# Reading an acidic surface: antibody mutations against an acyl carrier protein

A single tyrosine stood out in this site, the only aromatic residue in a patch crowded with glutamates and aspartates. The patch belonged to the target, an acyl carrier protein from Gammaproteobacteria, a small helical protein of the kind that carries growing fatty acid chains. The binder was an antibody Fv, one heavy and one light variable domain. Everything said here about structure or binding was computed; nothing was measured.

Target sequence: MNSYEQSYQQTLQQLKEKLIELFELEEAELVADARLYQDLDIDSIDTVDLMVELKKHIGKDLSPKLFKDARTIDDVVKIIVEI

Starting binder, heavy then light: VH: QVQLVQSGAEVKKPGSSVKVSCKASGGKFNTKDISWVRQAPGQGLEWMGGITGSYGTANYAQKFQGRVTITADESTSTAYMELSSLRSEDTAVYYCARLLYRRRADTGRPIVALTIWGQGTTVTVSS VL: QSALTQPASVSASPGQSITISCTGTSSNIGGYAGVSWYQQHPGKAPKLLIFDDSRRSSGVSHRFSGSKSGNTASLTISGLQAEDEADYYCSSLASTGALVFGTGTKVTVL

A model of the two together, with the target as the first chain:
């Protein structure tokens, strides 16, 4: 597994853990192509809350505006990894 | 990952009751979202009932209404299913499973799935 | 409450694709709730494959796909492998609040 894939998988796992913790989601529904709003009932306010909590574990600037166009779990992970 | 671990096999006489336990292991989650499904030998899956997460109220299949009681003890992370007035046709494997229940944000239609299953408990009813 | 209707058995050779149908009514599959699909190997508990008609559960191979049209849902297994030999069940929530299972389909890999 190359460095990018390793970062992607680590970030995905961290994101999934916070999604379960904050929104009581099930592991089964947390796949990369899951749509934040339609599939997981996560709106833009929820996304801000998520980034605030995730920032505590990830040493990157997770400004909410970076995620304004994110639609899926995959979108969020890619944005974080590429910061 | 969370696992559901069920109590051991039971051999029962007709007319008696059986109480099967289902304990969450390897994590913490709300046992109020546990459904019970049985499978007679060589047969398909049959839903018996469960507790919906929204109201904490047990809901039972009509076939079992009056004979089944589903409860949970959150302090021990354990759900229970008790089936009374046992008959030979109650011989089956009994599964607990965690219920995912949510409504789609876009349509309001239910999303339902049994996401994690216990290993099953064999109950044999014979005279 | 009536079980959802599935074919009793389906068989194919390794590498082929199969489709399993699941037919219900407007009060469950056709108008009320999404369909979930489960795989059960002999002596084992069922495992969730697909929910909400077409969403793959985490960790499930992309060889499994689900769809729905009218009162009929379909599970497709592509690139059939020996380990896919199992029983398959569909399920849906009925408007009565009861969870309904299909009659089950035995898949045989030739």
């Amino acid at each position: 597994m190359n460095s990018y894939e390793q970062s992607y998988q680590q970030t995905l796992q961290q994101l999934k853990e916070k999604l379960i913790e904050l929104f009581e989601l099930e592991e089964a529904e947390l796949v990369a192509d899951a749509r934040l709003y339609q599939d997981l009932d996560i709106d833009s306010i929820d996304t801000v809350d998520l980034m605030v909590e995730l920032k505590k574990h990830i040493g990157k600037d997770l400004s909410p505006k970076l995620f304004k166009d994110a639609r899926t779990i995959d979108d969020v992970v890619k944005i974080i990894v590429e910061i | 990952q969370v696992q559901l671990v069920q109590s051991g096999a039971e051999v029962k006489k007709p007319g008696s009751s059986v109480k099967v336990s289902c304990k969450a292991s390897g994590g913490k989650f709300n046992t109020k979202d546990i459904s019970w499904v049985r499978q007679a030998p060589g047969q398909g899956l049959e839903w018996m009932g469960g507790i919906t997460g929204s109201y904490g109220t047990a809901n039972y299949a009509q076939k079992f209404q009056g004979r089944v009681t589903i409860t949970a003890d959150e302090s021990t992370s354990t759900a229970y299913m008790e089936l009374s007035s046992l008959r030979s046709e109650d011989t089956a494997v009994y599964y607990c499973a965690r219920l995912l229940y949510r409504r789609r944000a876009d349509t309001g239609r239910p999303i339902v799935a049994l996401t994690i299953w216990g290993q099953g408990t064999t109950v044999t009813v014979s005279s | 409450q009536s079980a959802l209707t599935q074919p009793a058995s389906v068989s194919a050779s390794p590498g082929q694709s199969i489709t399993i149908s699941c037919t219900g009514t407007s009060s469950n599959i056709g108008g009320y709730a999404g369909v979930s699909w489960y795989q059960q190997h002999p002596g084992k508990a069922p495992k969730l494959l697909i929910f909400d008609d077409s969403r793959r559960s985490s960790g499930v191979s992309h060889r499994f796909s689900g769809s729905k049209s009218g009162n009929t849902a379909s599970l497709t297994i592509s690139g059939l492998q020996a380990e896919d030999e199992a029983d398959y069940y569909c399920s849906s929530l009925a408007s009565t609040g009861a969870l309904v299972f299909g009659t089950g389909t035995k898949v045989t890999v030739l």

Residues are numbered sequentially along each chain, not by an antibody scheme. The tyrosine was target Tyr37, with Gln38, Asp39 and Asp41 close by; Glu26, Ala28 and Glu29 formed the other side of the site. In the starting model, heavy Arg98 paired with Glu26, heavy Arg102 with Glu29, and light Arg55 with Asp39. Each mutant below was built on the current lead and compared with it.

## Light S57D

Light Ser57 sat in CDR-L2, loosely near target Ala28 and Val31. The mutation replaced its small hydroxyl with a carboxylate.

With S57D installed, the binder was predicted to prove far inferior, and the starting design remained the current lead. The model could not place Asp57 with confidence, so no new contact can be described. A likely reason is charge: the target surface was already rich in acids, and another negative group would tend to be repelled.

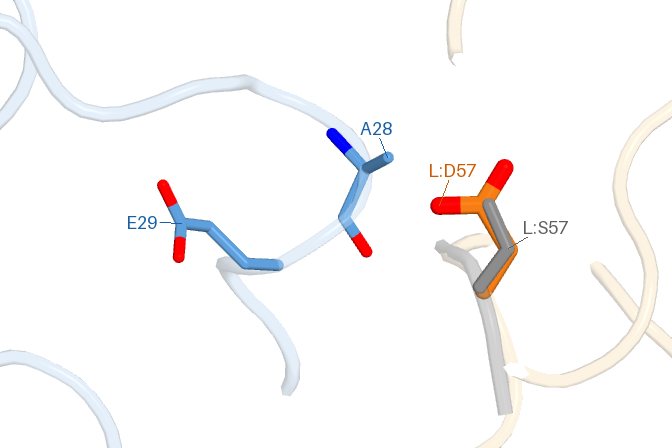
Light S57D in orange over the old serine in gray, laid onto the earlier design's pose, with target Ala28 and Glu29 in blue. Each close-up shows one of several predicted models, with close polar atoms joined by dashes; only those that persist from model to model count as bonds in the text.

## Heavy D106S + heavy T107S + light T96P

Two mutations fell in CDR-H3 and one in CDR-L3. Heavy Asp106 lay loosely near target Gln38, while heavy Thr107 and light Thr96 had no steady contact with the target.

In the presence of the three mutations, binding to the target appeared enhanced in the prediction, and this mutant became the current lead. Ser106 now packed against Tyr37; Ser107 and Pro96 still touched nothing steadily. Nearby, heavy Arg102 added a salt bridge with Asp41, and the backbone of heavy Ala105 hydrogen-bonded to Asp41, though Ala105 no longer packed on Tyr37. Light Arg55 lost its hydrogen bond to the backbone of Asp39. Removing a negative charge from a loop facing acids may have helped, but the mutations came together and none can be credited alone.

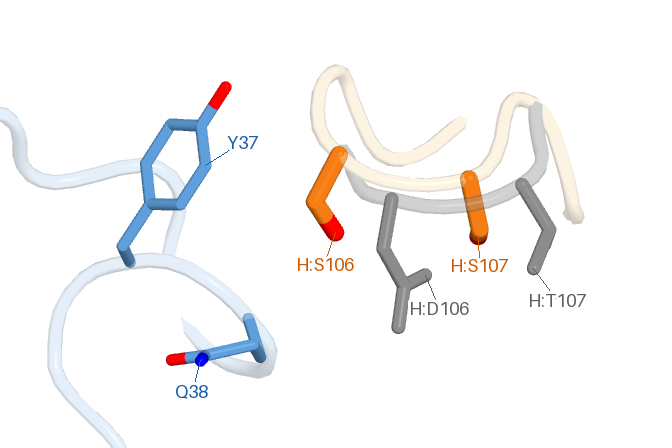
Heavy D106S and T107S, with target Tyr37 and Gln38.

## Heavy T115V

Heavy Thr115, near the end of CDR-H3, hydrogen-bonded to target Glu26 and packed on Ala28. Valine is close to threonine in size but has a methyl group in place of the hydroxyl.

According to the structural model, T115V increased predicted binding to the target, and it was carried forward. The hydrogen bond was gone, yet Val115 packed on both Glu26 and Ala28. The plausible inference is that a compact nonpolar side chain suited the contact with Ala28 better than a polar one.

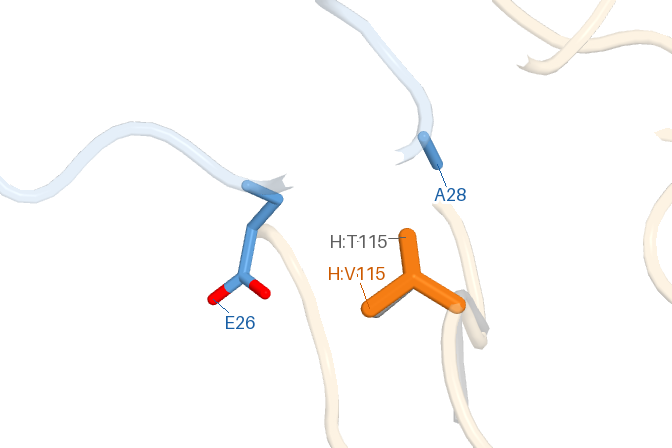
Heavy T115V, with target Glu26 and Ala28.

## Heavy A105M

Heavy Ala105, in the middle of CDR-H3, held Asp41 through a hydrogen bond from its own backbone. Methionine added a long, uncharged, flexible side chain.

Owing to A105M, the complex was neither strengthened nor weakened in the prediction; it stayed about as before, and the current lead was kept. The backbone hydrogen bond survived, and Met105 also packed on Asp41. That extra contact probably counted for little because a nonpolar chain has no charge to offer an aspartate.

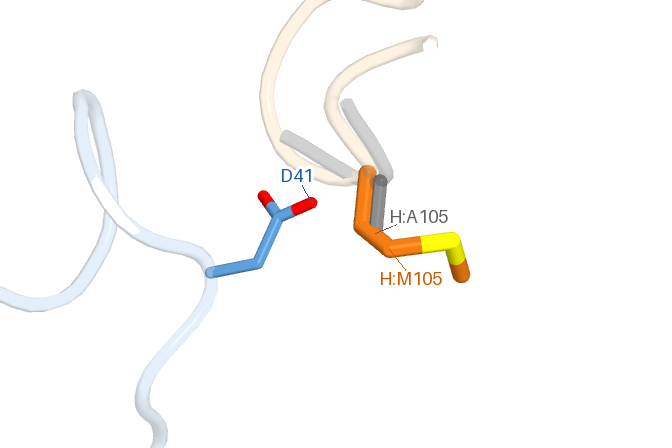
Heavy A105M, with target Asp41.

## Heavy K28T + heavy S106D + heavy S107T

Heavy Lys28, in CDR-H1, lay at the margin near target Glu21. In CDR-H3, Ser106 packed on Tyr37 and Ser107 had no steady contact.

With these mutations installed, the binder was predicted to prove inferior, and the current lead stood. Thr28 and Thr107 made no steady contact, and Asp106 was only loosely near Gln38. Ala105 packed on Tyr37 and Asp41 but lost its backbone hydrogen bond to Asp41; light Arg55 lost its hydrogen bond to the backbone of Glu29, and heavy Arg104 came close to the target's Arg35, a like charge. The set removed a positive charge and added a negative one, a poor trade beside acids, but it could not show which mutation mattered.

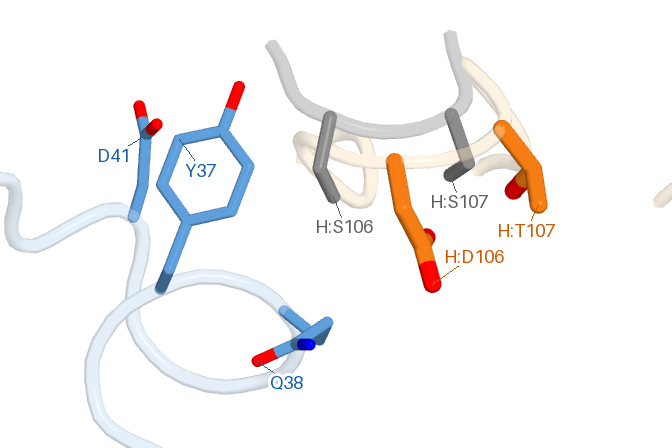
Heavy S106D and S107T, with target Tyr37, Gln38 and Asp41.

## Heavy G108D + heavy V112F + light R55K

Heavy Gly108 and Val112, both in CDR-H3, had no steady contact with the target. Light Arg55, in CDR-L2, did much more: it packed on Asp39, formed a salt bridge with it, and hydrogen-bonded to the backbone of Glu29.

In the presence of this trio, binding to the target appeared diminished in the prediction, and the mutant was set aside. Lys55 kept the packing and the salt bridge with Asp39 but lost the hydrogen bond to Glu29, and it now lay near the like charge of target Arg35. Asp108 and Phe112 stayed without steady contacts. Elsewhere, Ala105 packed on Tyr37 and Ser106 hydrogen-bonded to the backbone of Gln38. Lysine has fewer hydrogen-bonding groups than arginine, which may account for part of the loss; the other two mutations could have contributed.

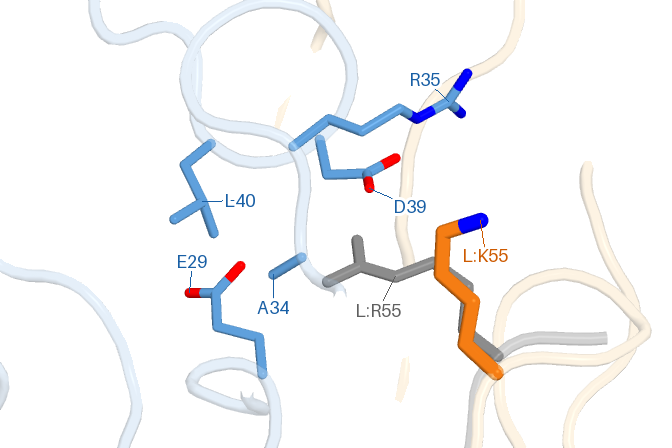
Light R55K, with target Glu29, Ala34, Arg35, Asp39 and Leu40.

## Heavy L100H + light F51I + light S57N

Heavy Leu100, in CDR-H3, packed on target Glu26. Light Phe51, a framework residue beside CDR-L2, packed on Glu29, and light Ser57 was loosely near Ala28 and Val31.

According to the structural model, the combination sharply decreased predicted binding to the target, and the current lead was retained. None of the three new side chains could be placed confidently. Two nonpolar contact residues had changed at once, one to a polar ring and one to a smaller aliphatic chain, so lost packing is a reasonable suspicion. The mutant could not divide the blame.

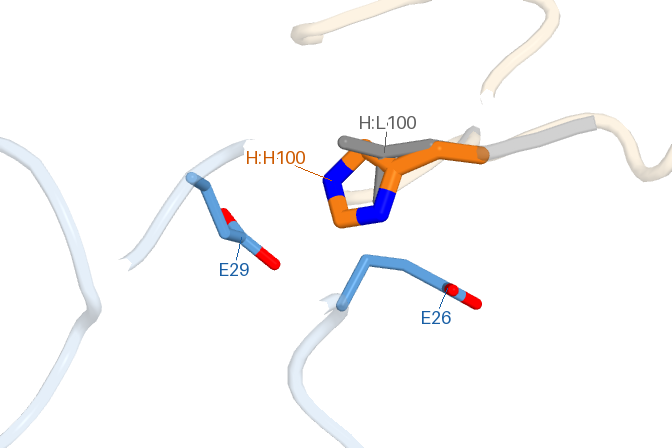
Heavy L100H laid onto the earlier design's pose, with target Glu26 and Glu29.

## Heavy R104Y + heavy S106Q + heavy V115Y

All three positions were in CDR-H3. Arg104 hovered near Gln38, Asp39 and Asp41, Ser106 packed on Tyr37, and Val115 packed on Glu26 and Ala28.

Owing to these mutations, the complex was predicted to weaken greatly, and the current lead did not change. Tyr104 packed on Asp39, Gln106 sat only loosely by Tyr37, and Tyr115 kept Ala28 but lost Glu26. Heavy Arg102 gained packing on Leu25 and Glu29, and light Arg55 gained a hydrogen bond to the backbone of Asp39. Against that, Arg55 lost its salt bridge with Asp39, and heavy Arg98 stopped packing on Glu26. The bulk of tyrosine at 115 may have disturbed its neighbors, though three changes were mixed here.

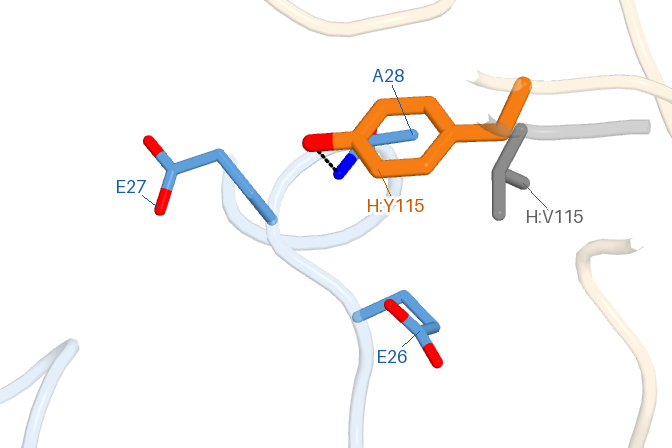
Heavy V115Y, with target Glu26, Glu27 and Ala28.

## Heavy V115L

This mutant changed position 115 alone. Val115 packed on Glu26 and Ala28, and leucine is just as nonpolar but one carbon larger.

With V115L installed, the binder was predicted to prove far inferior, and valine was kept. Leu115 packed on Glu26 but no longer on Ala28, while heavy Arg98 and Leu100 both lost their packing on Glu26. Since greasiness was preserved, size is the likely problem.

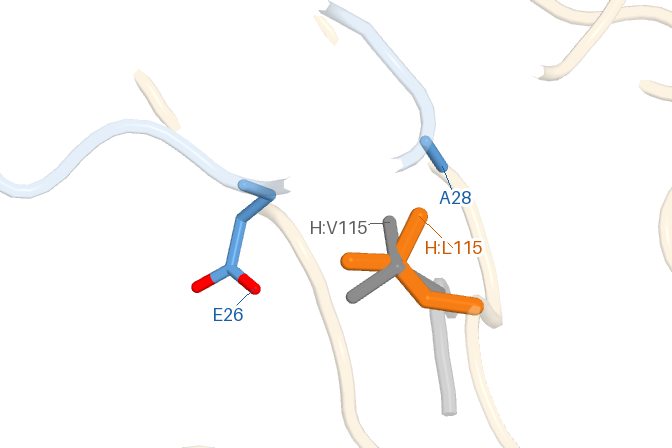
Heavy V115L, with target Glu26 and Ala28.

## Heavy L100R

Leu100 packed on Glu26. Arginine brought a positive charge to an acidic neighborhood, which on paper might look attractive.

In the presence of L100R, predicted binding to the target appeared greatly diminished, and leucine was kept. Arg100 had no confidently modeled position, so the contacts do not explain the result. One inference is that this spot needed a nonpolar side chain more than another charge.

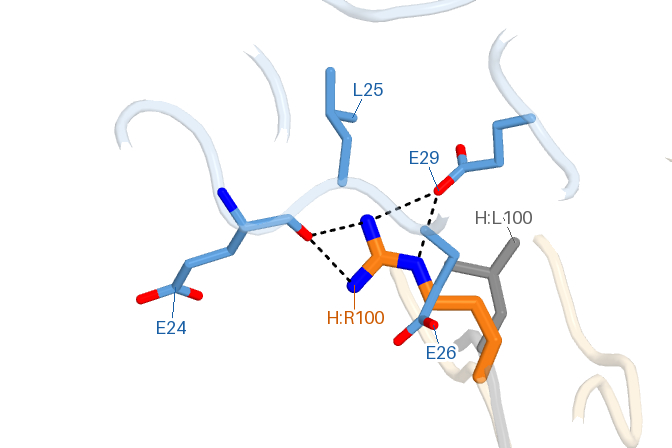
Heavy L100R, with target Glu24, Leu25, Glu26 and Glu29.

## Heavy R98Y

Arg98, early in CDR-H3, packed on Glu26 and formed a salt bridge with it. Tyrosine could still pack and hydrogen-bond, but it carried no positive charge.

According to the structural model, R98Y strongly decreased predicted binding to the target, and Arg98 was retained. Tyr98 did pack on and hydrogen-bond to Glu26. Heavy Arg102 gained packing on Leu25 and Glu29, and Arg104 on Asp39, but Val115 lost Glu26 and light Ser58 lost both its packing and its backbone hydrogen bond with Ala28. The missing salt bridge is the simplest explanation.

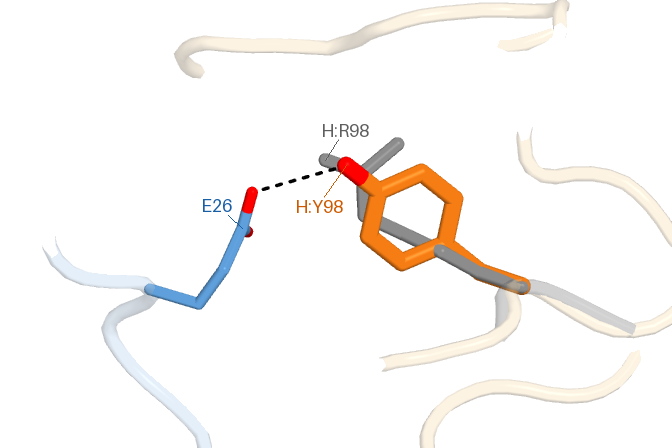
Heavy R98Y, with the old binder laid onto the new pose and target Glu26 shown.

## Heavy A105S

Ala105 still held Asp41 through its backbone. Serine added a small hydroxyl.

Owing to A105S, the complex was neither better nor worse in the prediction, staying about as before, and alanine was kept. Ser105 retained the backbone hydrogen bond and added one from its side chain to Asp41. A neutral hydroxyl may simply have been too weak a partner for a charged aspartate to shift the balance.

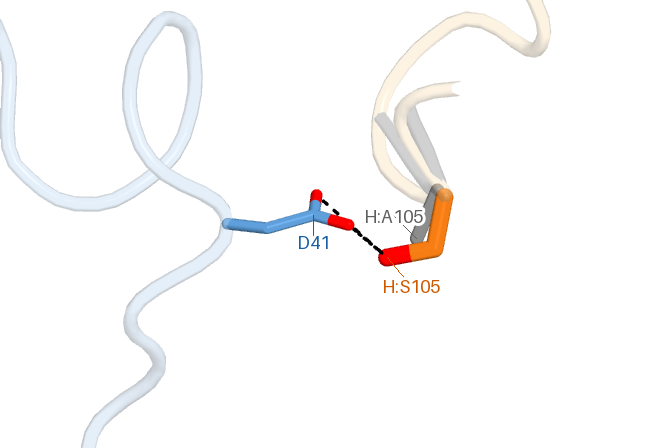
Heavy A105S, with target Asp41.

## Heavy S106D

Here Ser106, which packed on Tyr37, was changed by itself.

With S106D installed, the binder was predicted to prove inferior, and serine was kept. Asp106 was only loosely near Tyr37 and Gln38. The changes elsewhere matched those of the earlier set containing S106D: Ala105 lost its backbone hydrogen bond to Asp41 while packing on Tyr37 and Asp41, Arg55 lost the backbone of Glu29, and Arg104 neared Arg35. This isolated the cost of aspartate at 106, probably a matter of negative charge beside acids.

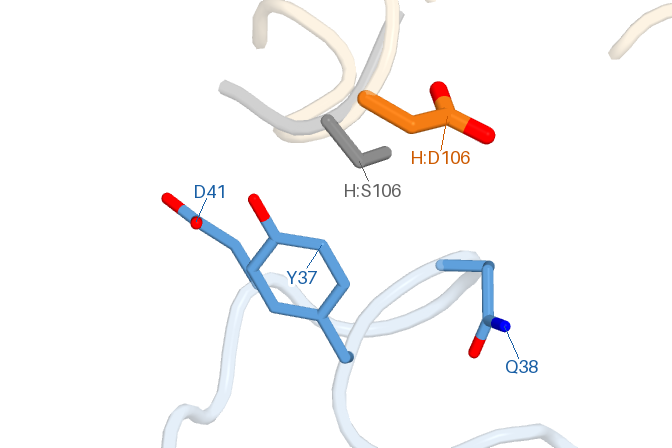
Heavy S106D, with target Tyr37, Gln38 and Asp41.

## Heavy A105K

Ala105 again started with its backbone hydrogen bond to Asp41. Lysine added a long side chain ending in a positive charge.

In the presence of A105K, binding to the target appeared enhanced in the prediction, and this mutant became the current lead. The backbone hydrogen bond remained, and Lys105 packed on Asp41. Methionine had done the same without benefit, so lysine's positive charge near the aspartate is the likely difference, although the model showed no defined salt bridge.

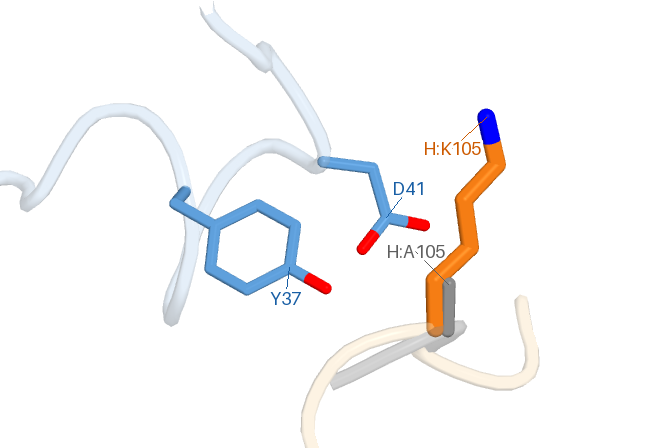
Heavy A105K, with target Tyr37 and Asp41.

## Heavy R102Y

Arg102, at the center of CDR-H3, formed salt bridges with Glu29 and Asp41 and hydrogen-bonded to the backbone of Asp39.

According to the structural model, R102Y strongly decreased predicted binding to the target, and Arg102 stayed. Tyr102 kept only a hydrogen bond to Glu29. Leu100 gained packing on Glu29, light Phe51 on Ala28, and light Arg55 exchanged the backbone of Glu29 for that of Asp39. Those gains evidently did not replace a positive charge shared between two acids.

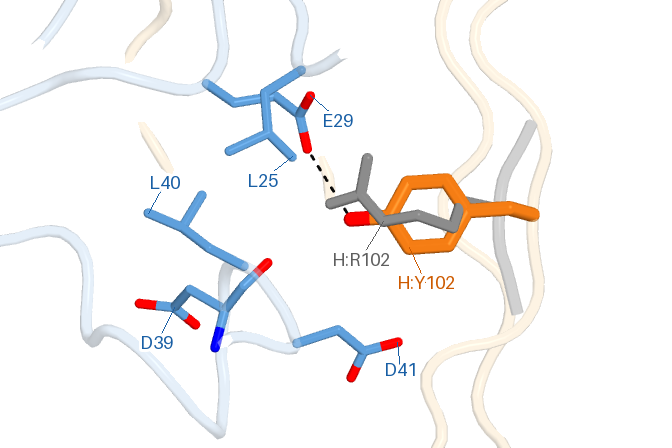
Heavy R102Y, with target Leu25, Glu29, Asp39, Leu40 and Asp41.

## The final design

The best design was therefore the A105K mutant, which also carried heavy D106S, T107S and T115V and light T96P. It was predicted to bind far better than the start, with moderate confidence in its modeled interface.

Final binder, heavy then light: VH: QVQLVQSGAEVKKPGSSVKVSCKASGGKFNTKDISWVRQAPGQGLEWMGGITGSYGTANYAQKFQGRVTITADESTSTAYMELSSLRSEDTAVYYCARLLYRRRKSSGRPIVALVIWGQGTTVTVSS VL: QSALTQPASVSASPGQSITISCTGTSSNIGGYAGVSWYQQHPGKAPKLLIFDDSRRSSGVSHRFSGSKSGNTASLTISGLQAEDEADYYCSSLASPGALVFGTGTKVTVL

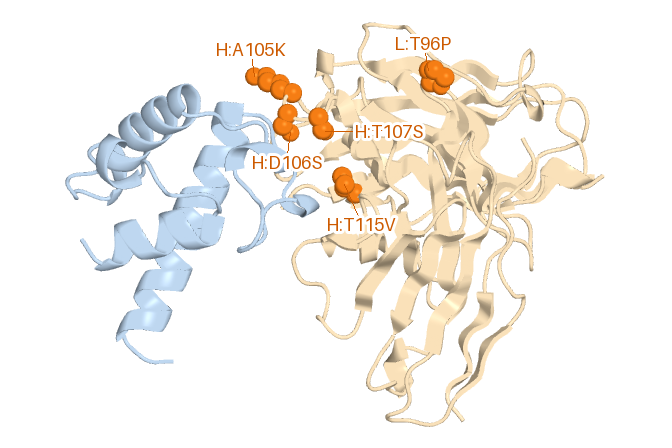
The whole final complex, with the target in pale blue, the binder in pale orange, and side chains that differ from the start as orange spheres.

## What this target wants from a binder

The predictions favored positive charge aimed at particular acids. Heavy Arg98 on Glu26 and heavy Arg102 between Glu29 and Asp41 each lost heavily when replaced by tyrosine, even though a hydrogen bond remained. Lysine at heavy 105 helped beside Asp41, where methionine and serine changed little. Light Arg55 seemed preferable to lysine, but that comparison included other mutations.

Charge was not enough everywhere. Heavy Leu100 appeared to need a nonpolar side chain: arginine failed alone, and histidine failed in a set. Heavy 115 favored compact, nonpolar valine over threonine and leucine, with tyrosine also failing in company. Heavy 106 favored small, neutral serine by Tyr37. New negative charge is best avoided there and at light 57, where aspartate was costly by itself.